Design review of a minibinder against a PIN family toxin

The target is the PIN family toxin component of a toxin-antitoxin system from Methylococcaceae.

Target sequence: MPIAETKRIVVDTSLAISAAILPNSISAKAFSLALKKFQIVASDSTLAELVDVIYRQKFNKYLSDEARLEFLTLYAQSSEIVSVTSVITDCIDPKDNQFLALAIDAGASFILSGDPHLTGMNPYRGVAIVGPKYIVDKFK

Starting binder sequence: VSSNSKNGYTIDSLERKAKEIEELIEKAKSSSSKKEKLELVDKTKKSAYYLGLMVIQVMNKIARQ

Here is the predicted structure of the unmutated complex.
């Protein structure tokens, strides 16, 4: 019985937050497919940023502390942490370079992002940088 | 799949994060500013959640060995 190699995917912070706060959104559907059909990869810096952002006060009206913990637990259980050594400065938003570097060092096929600063760089060194609609349409 | 033993967190990583949390708590205890205390305790909360996620990763890594 043949076993296909599971493709690896990077999820940017804003996409993950959108999935957590809007469970019926296109972002949530794309994130669900990332969980089911890909291996999500993360780095120390991208995981740290997700924790910092999801616990920001402005999301209190969307997420209880319990819901935050449930989302982070699912994310951590589903992700492989990759040690990132590449230094990338190609994105005009400096904090988005961490997703590019992660994708390269993890051998990811995709970066899932709704941020034009990232999607405008598609394709990046063989990595497809795509929005949630693309993932839902292609992998549903 | 190429396995890289440097990927992920280790039990030593947990210890280092725990020490960072202790330092944040000590700073909060010694602070005289209400605003600074709230900021340090908030940072402590976020670091504690991060430690919990690191534990999940360490558990997964051990289970795969």
């Amino acid at each position: 019985m043949p076993i296909a190699e599971t493709k690896r995917i990077v999820v940017d912070t804003s996409l993950a937050i959108s999935a957590a706060i809007l469970p019926n959104s296109i972002s949530a559907k794309a994130f669900s497919l990332a969980l089911k059909k890909f291996q999500i990869v993360a780095s120390d810096s991208t995981l740290a940023e997700l924790v910092d952002v999801i616990y920001r006060q402005k999301f209190n009206k969307y997420l209880s502390d319990e819901a935050r913990l449930e989302f982070l637990t699912l994310y951590a259980q589903s992700s492989e942490i990759v040690s990132v050594t590449s230094v990338i400065t190609d994105c005009i938003d400096p904090k988005d370079n961490q997703f590019l570097a992660l994708a390269i060092d993890a051998g990811a096929s995709f970066i899932l992002s709704g941020d034009p600063h990232l999607t405008g760089m598609n394709p990046y060194r063989g990595v497809a940088i795509v929005g949630p609609k693309y993932i839902v349409d292609k992998f549903k | 799949v190429s396995s890289n033993s440097k990927n992920g967190y280790t039990i030593d990583s947990l210890e280092r994060k725990a020490k960072e949390i202790e330092e944040l708590i000590e700073k909060a205890k010694s602070s005289s500013s209400k605003k600074e205390k709230l900021e340090l305790v908030d940072k402590t909360k976020k670091s504690a959640y991060y430690l919990g996620l690191m534990v999940i990763q360490v558990m997964n890594k051990i289970a795969r060995q």

All structures and binding effects described here are predicted by computation, and none has been measured.

Step 1. Changing L to W at position 53, in the binder's second helix, is predicted to be harmful. In the starting design, L53 rests against a hydrophobic patch formed by target L47, L72 and A76. With W there, the binder cannot be placed reliably on the target, possibly because the rigid indole ring needs more room than the patch offers. The starting design remains the parent for the next change.

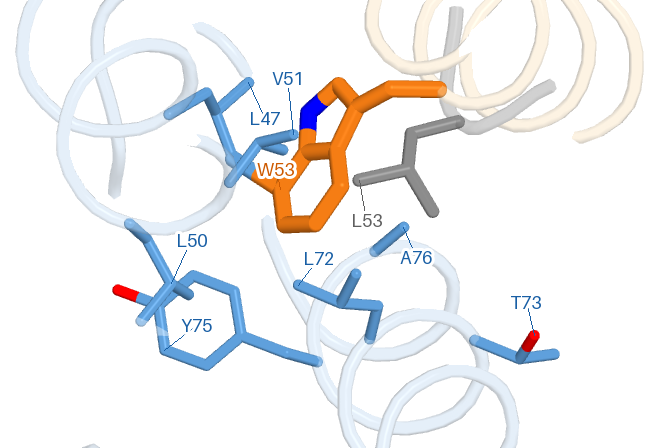
L to W at binder position 53, with the old side chain in gray, the new one in orange, and target L47, L50, V51, L72, T73, Y75 and A76 in blue. Only one of the repeated predictions is pictured each time, with dashes for its possible hydrogen bonds; a bond that most other predictions lack is treated as absent in the text.

Step 2. L to Q at position 53 is computed to be unfavorable, and L stays. Again, no dependable model of the complex emerges. Q is close to L in size, so bulk is an unlikely cause; more probably, its polar amide is costly to bury against target L47, L72 and A76. Together, the two variants suggest that this site selects for both moderate size and hydrophobic character.

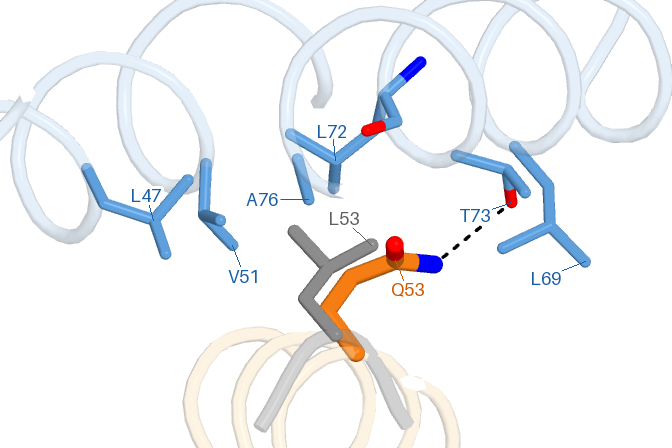
L to Q at binder position 53, among target L47, V51, L69, L72, T73 and A76.

Step 3. K to R at position 6, in the binder's N-terminal loop, is predicted to be harmless but brings no gain. Either residue forms a hydrogen bond to target S83 through its own backbone. A main-chain contact of this kind probably depends little on which long, basic side chain is attached. The parent keeps K.

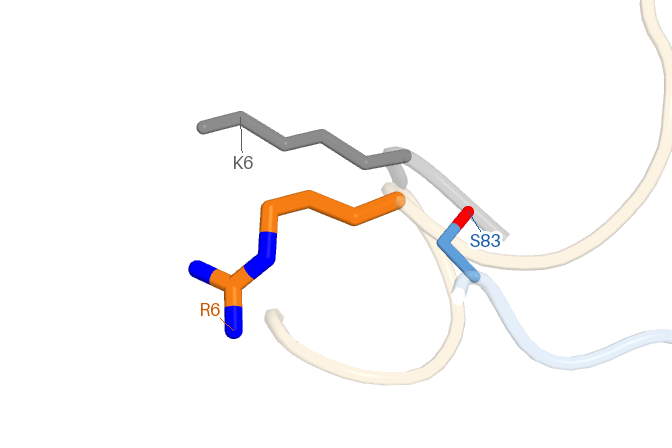
K to R at binder position 6, beside target S83.

Step 4. V to K at position 1, the tip of the same loop, is expected to leave affinity about where it is. Binder V1 only grazes target E5, and K finds no lasting partner. A positive charge might in principle pair with that glutamate, but no such salt bridge appears. The change is not kept.

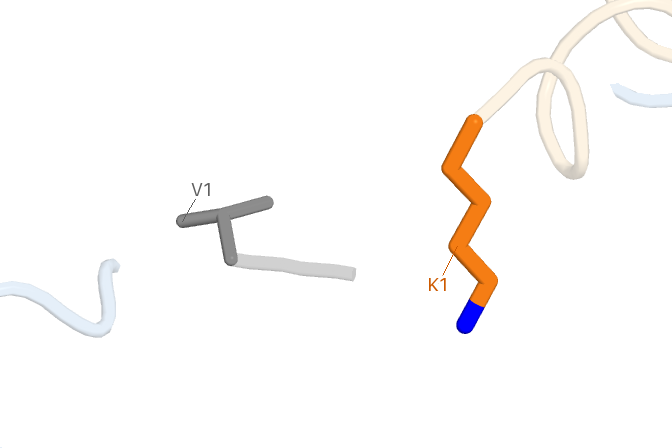
V to K at binder position 1, with the old binder overlaid on the new pose and no target residue near enough to draw.

Step 5. G to R at position 8, further along the loop, is expected to reduce affinity. In the parent, the backbone of G8 hydrogen bonds to the backbone of target I81, whereas the variant has no trustworthy bound arrangement. Glycine allows close approach and backbone angles that other residues adopt poorly, and either property could matter for this pairing. G is retained.

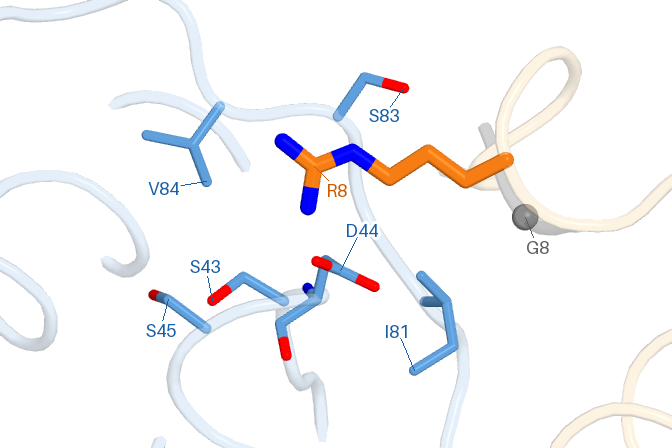
G to R at binder position 8, with the variant overlaid on the parent's pose near target S43, D44, S45, I81, S83 and V84.

Step 6. V to I at position 1 is computed to be neutral. The glancing contact of V with target E5 gives way to no persistent contact at all, so the extra carbon seems to have no surface to settle against. The parent is unchanged.

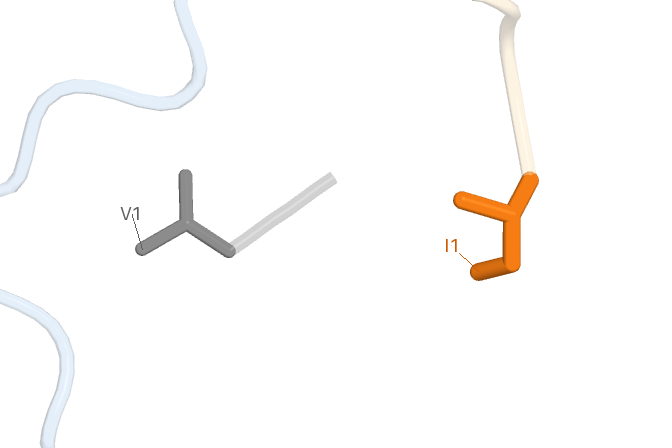
V to I at binder position 1, with the old binder superposed on the new pose and no target residue within drawing range.

Step 7. Y to H at position 50, in the second helix, is predicted to be very helpful. Binder Y50 hydrogen bonds to both the side chain and the backbone of target D44 and lies against A48. H gives up the backbone bond, keeps the other contacts and adds packing against target L47. Nearby, binder Y9 now packs against target D44, and binder K46 against target D52. A plausible reading is that the smaller ring lets the helix sit more snugly while still offering D44 a polar partner. The H50 design becomes the parent.

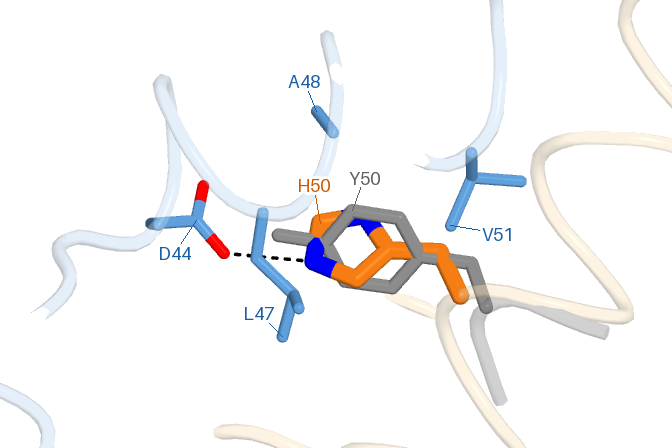
Y to H at binder position 50, facing target D44, L47, A48 and V51.

Step 8. Next door on the helix, Y to V at position 49 is expected to enhance affinity greatly. Y leans on target Y55, while V touches both Y55 and V51. Its neighbors gain as well: binder K45 lies against target Y55 and forms a salt bridge with D65, and binder K46 reaches target V51. The aromatic ring may have been holding this part of the helix away from a surface that a compact hydrophobic group can follow closely. V49 joins H50 in the new parent.

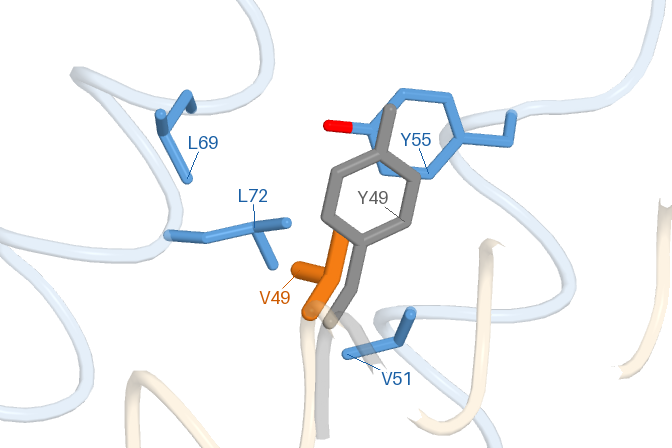
Y to V at binder position 49, with target V51, Y55, L69 and L72.

Step 9. V to I at position 55, also in the second helix, is predicted to be harmless, with no real benefit. Neither side chain makes sustained contact with the target, so added hydrophobic bulk here presumably buries nothing at the interface. The parent keeps V.

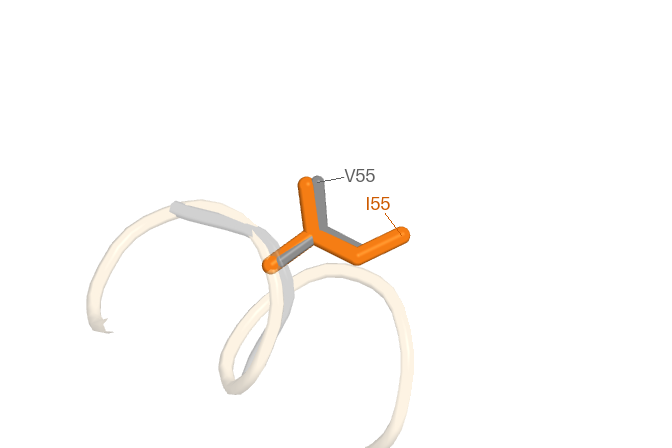
V to I at binder position 55, with no target residue close enough to show.

Step 10. Changing Q to E at position 57, toward the end of the second helix, is computed to be unfavorable. Binder Q57 hydrogen bonds to the backbone of target A76 and S79 and rests on I81. E preserves the packing but loses the hydrogen bonds. The two side chains have almost the same shape, so the likely difference is that an amide can donate hydrogen bonds to backbone carbonyls and a charged carboxylate cannot. Q stays.

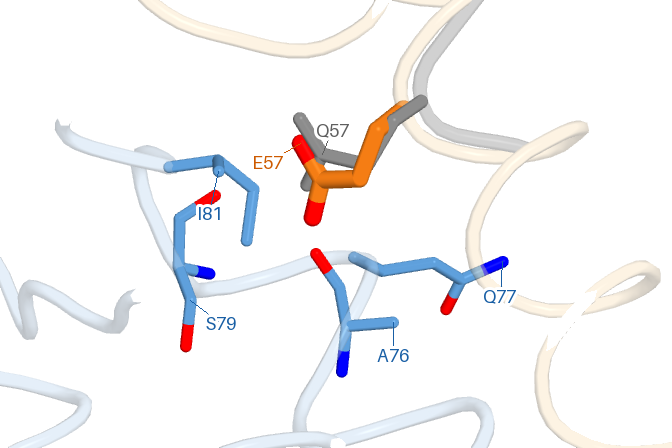
Q to E at binder position 57, near target A76, Q77, S79 and I81.

Step 11. M to E at position 59 is expected to have little effect on affinity. This residue of the second helix has no regular target partner in either form. Binder I56 picks up a contact with target Q77, without a clear overall benefit, and the change is set aside.

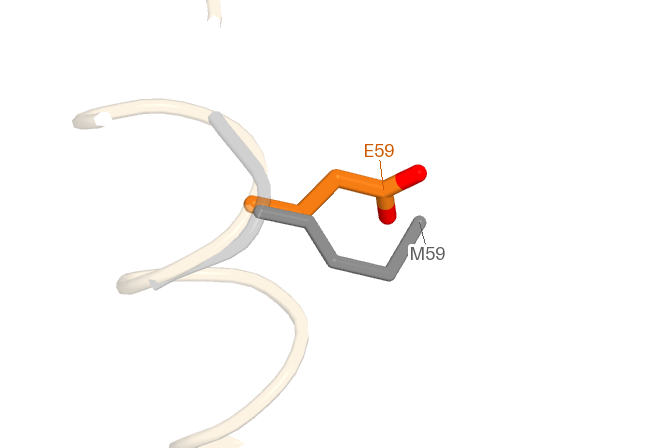
M to E at binder position 59, where the target is too distant to be drawn.

Step 12. In the N-terminal loop, S to E at position 5 is predicted to be harmless, though no improvement. Neither residue engages the target consistently. The salt bridge between binder K45 and target D65 disappears in this variant, which suggests that the interface does not depend heavily on it. The parent retains S.

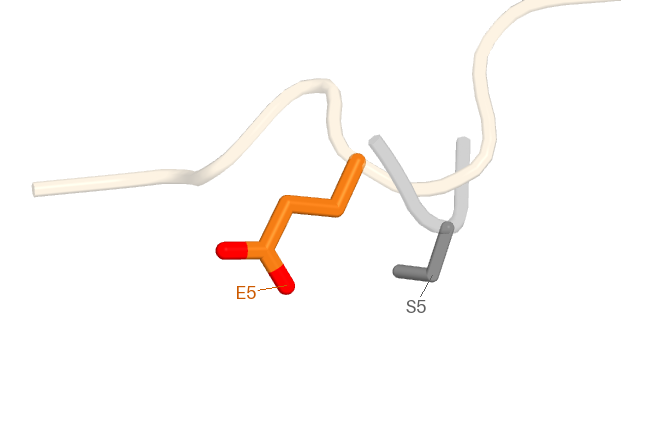
S to E at binder position 5, with no target residue in range.

Step 13. E to K at position 26, in the binder's first helix, is computed to be neutral. The position stays out of steady contact with the target before and after, which probably explains why even a charge reversal is tolerated. It is not carried forward.

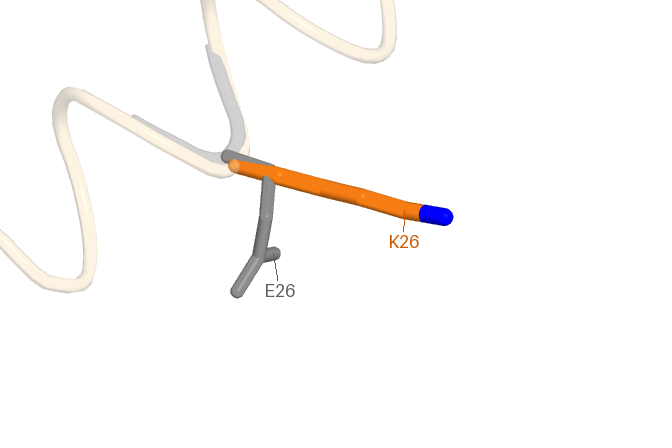
E to K at binder position 26, too far from the target for any of its residues to appear.

Step 14. N to G at position 4, in the loop, is expected neither to enhance nor to reduce affinity. A faint contact between binder N4 and target E80 goes away, while binder I56 gains packing against target T73 and Q77. As in step 11, added contact at I56 comes without a better prediction. The parent stands.

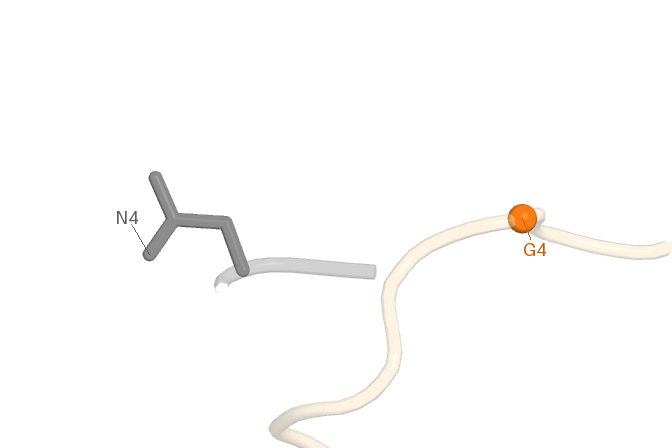
N to G at binder position 4, with the old binder overlaid on the new pose and no target residue near enough to show.

Step 15. V to L at position 49 is predicted to be harmful. Both residues sit against target V51 and Y55, so their own contacts do not explain the result. Binder K45 loses its salt bridge to target D65, and binder I56 gains contact with target Q77, but each shift also occurs in neutral steps. Since V fares better than both L and Y, the simplest inference is that this spot suits a short side chain. V is kept.

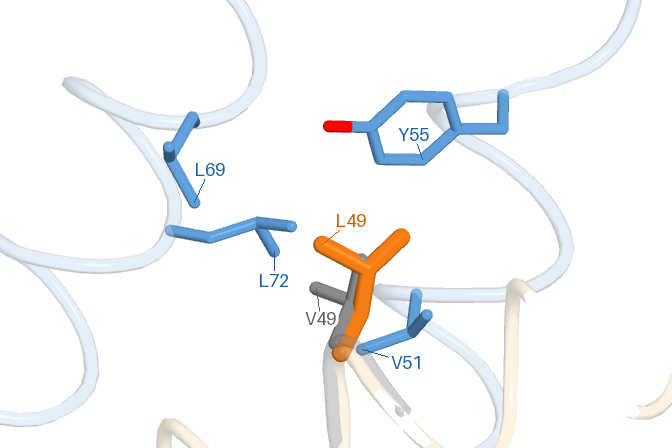
V to L at binder position 49, alongside target V51, Y55, L69 and L72.

Step 16. V to I at position 1, now made in the parent carrying H50 and V49, is computed to be neutral. Neither residue holds a contact with the target. The result agrees with step 6, and the parent again keeps V.

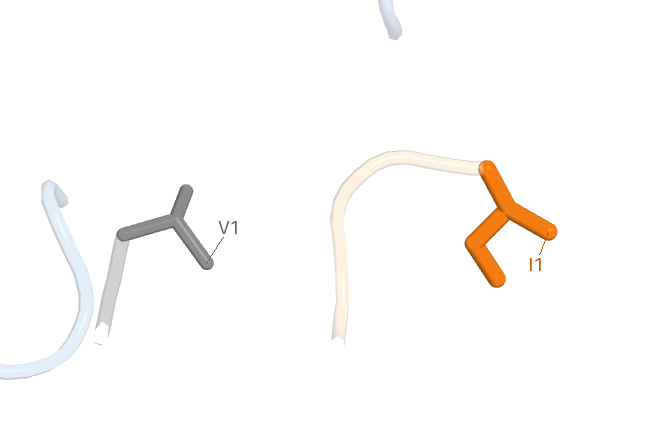
V to I at binder position 1, with the old binder placed on the new pose and no target residue close enough to include.

Step 17. Y to R at position 9, in the loop, is expected to reduce affinity sharply. Binder Y9 hydrogen bonds to target D44 and nestles against D44, L47 and I81. R forms a salt bridge with D44 and still touches I81, but the rest of that packing is gone. The loop also loosens: binder K6 and N7 lose their hydrogen bonds to target S83, and N7 leaves target V82. A new contact between binder Q57 and target A76 does not compensate. The aromatic ring probably helps seat the whole loop, a role that a flexible charged side chain fills poorly. Y stays.

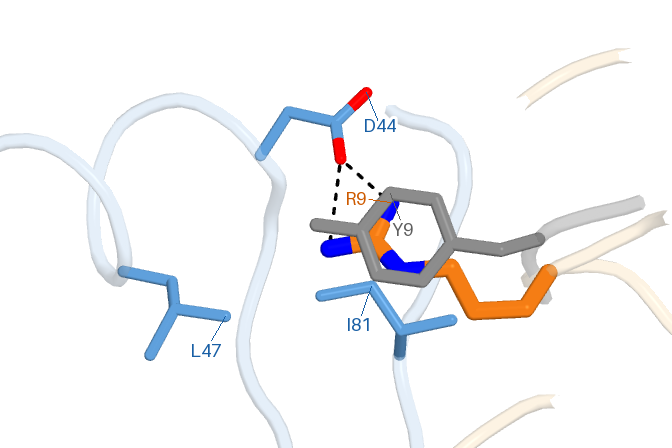
Y to R at binder position 9, with target D44, L47 and I81.

The best design overall is the one from step 8, which carries Y to H at position 50 and Y to V at position 49. It is computed to be far more favorable than the starting design, and its interface is predicted with confidence.

Final binder sequence: VSSNSKNGYTIDSLERKAKEIEELIEKAKSSSSKKEKLELVDKTKKSAVHLGLMVIQVMNKIARQ

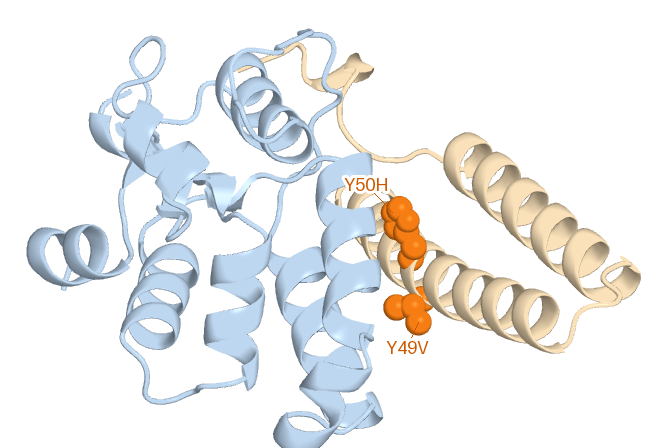
The whole final complex, with the target in pale blue, the binder in pale orange and the changed binder side chains, V49 and H50, as orange spheres.

Against this target, the predictions favor a closely fitting helix supported by a loop. On the helix, they favor a short hydrophobic side chain at position 49, against target V51 and Y55, and a compact polar ring at position 50, which bonds to target D44 while touching L47 and A48. Position 53 is best served by a medium aliphatic residue, L, against target L47, L72 and A76, and position 57 by an amide that can bond to the backbone of target A76 and S79. Binder K45 and K46 pair with target D65 and D52, respectively, although neither is varied directly and the K45 bridge appears dispensable.

In the loop, the predictions favor keeping G8 for backbone pairing with target I81 and Y9 for its combination of packing and hydrogen bonding at target D44, with binder K6 and N7 bonded to target S83. They argue against larger residues at positions 49 and 50, a bulky or polar one at 53, an acid at 57, and R at 8 or 9, even where R offers a salt bridge. The changes tried at binder positions 1, 4, 5, 6, 26, 55 and 59 are predicted to be harmless but add nothing.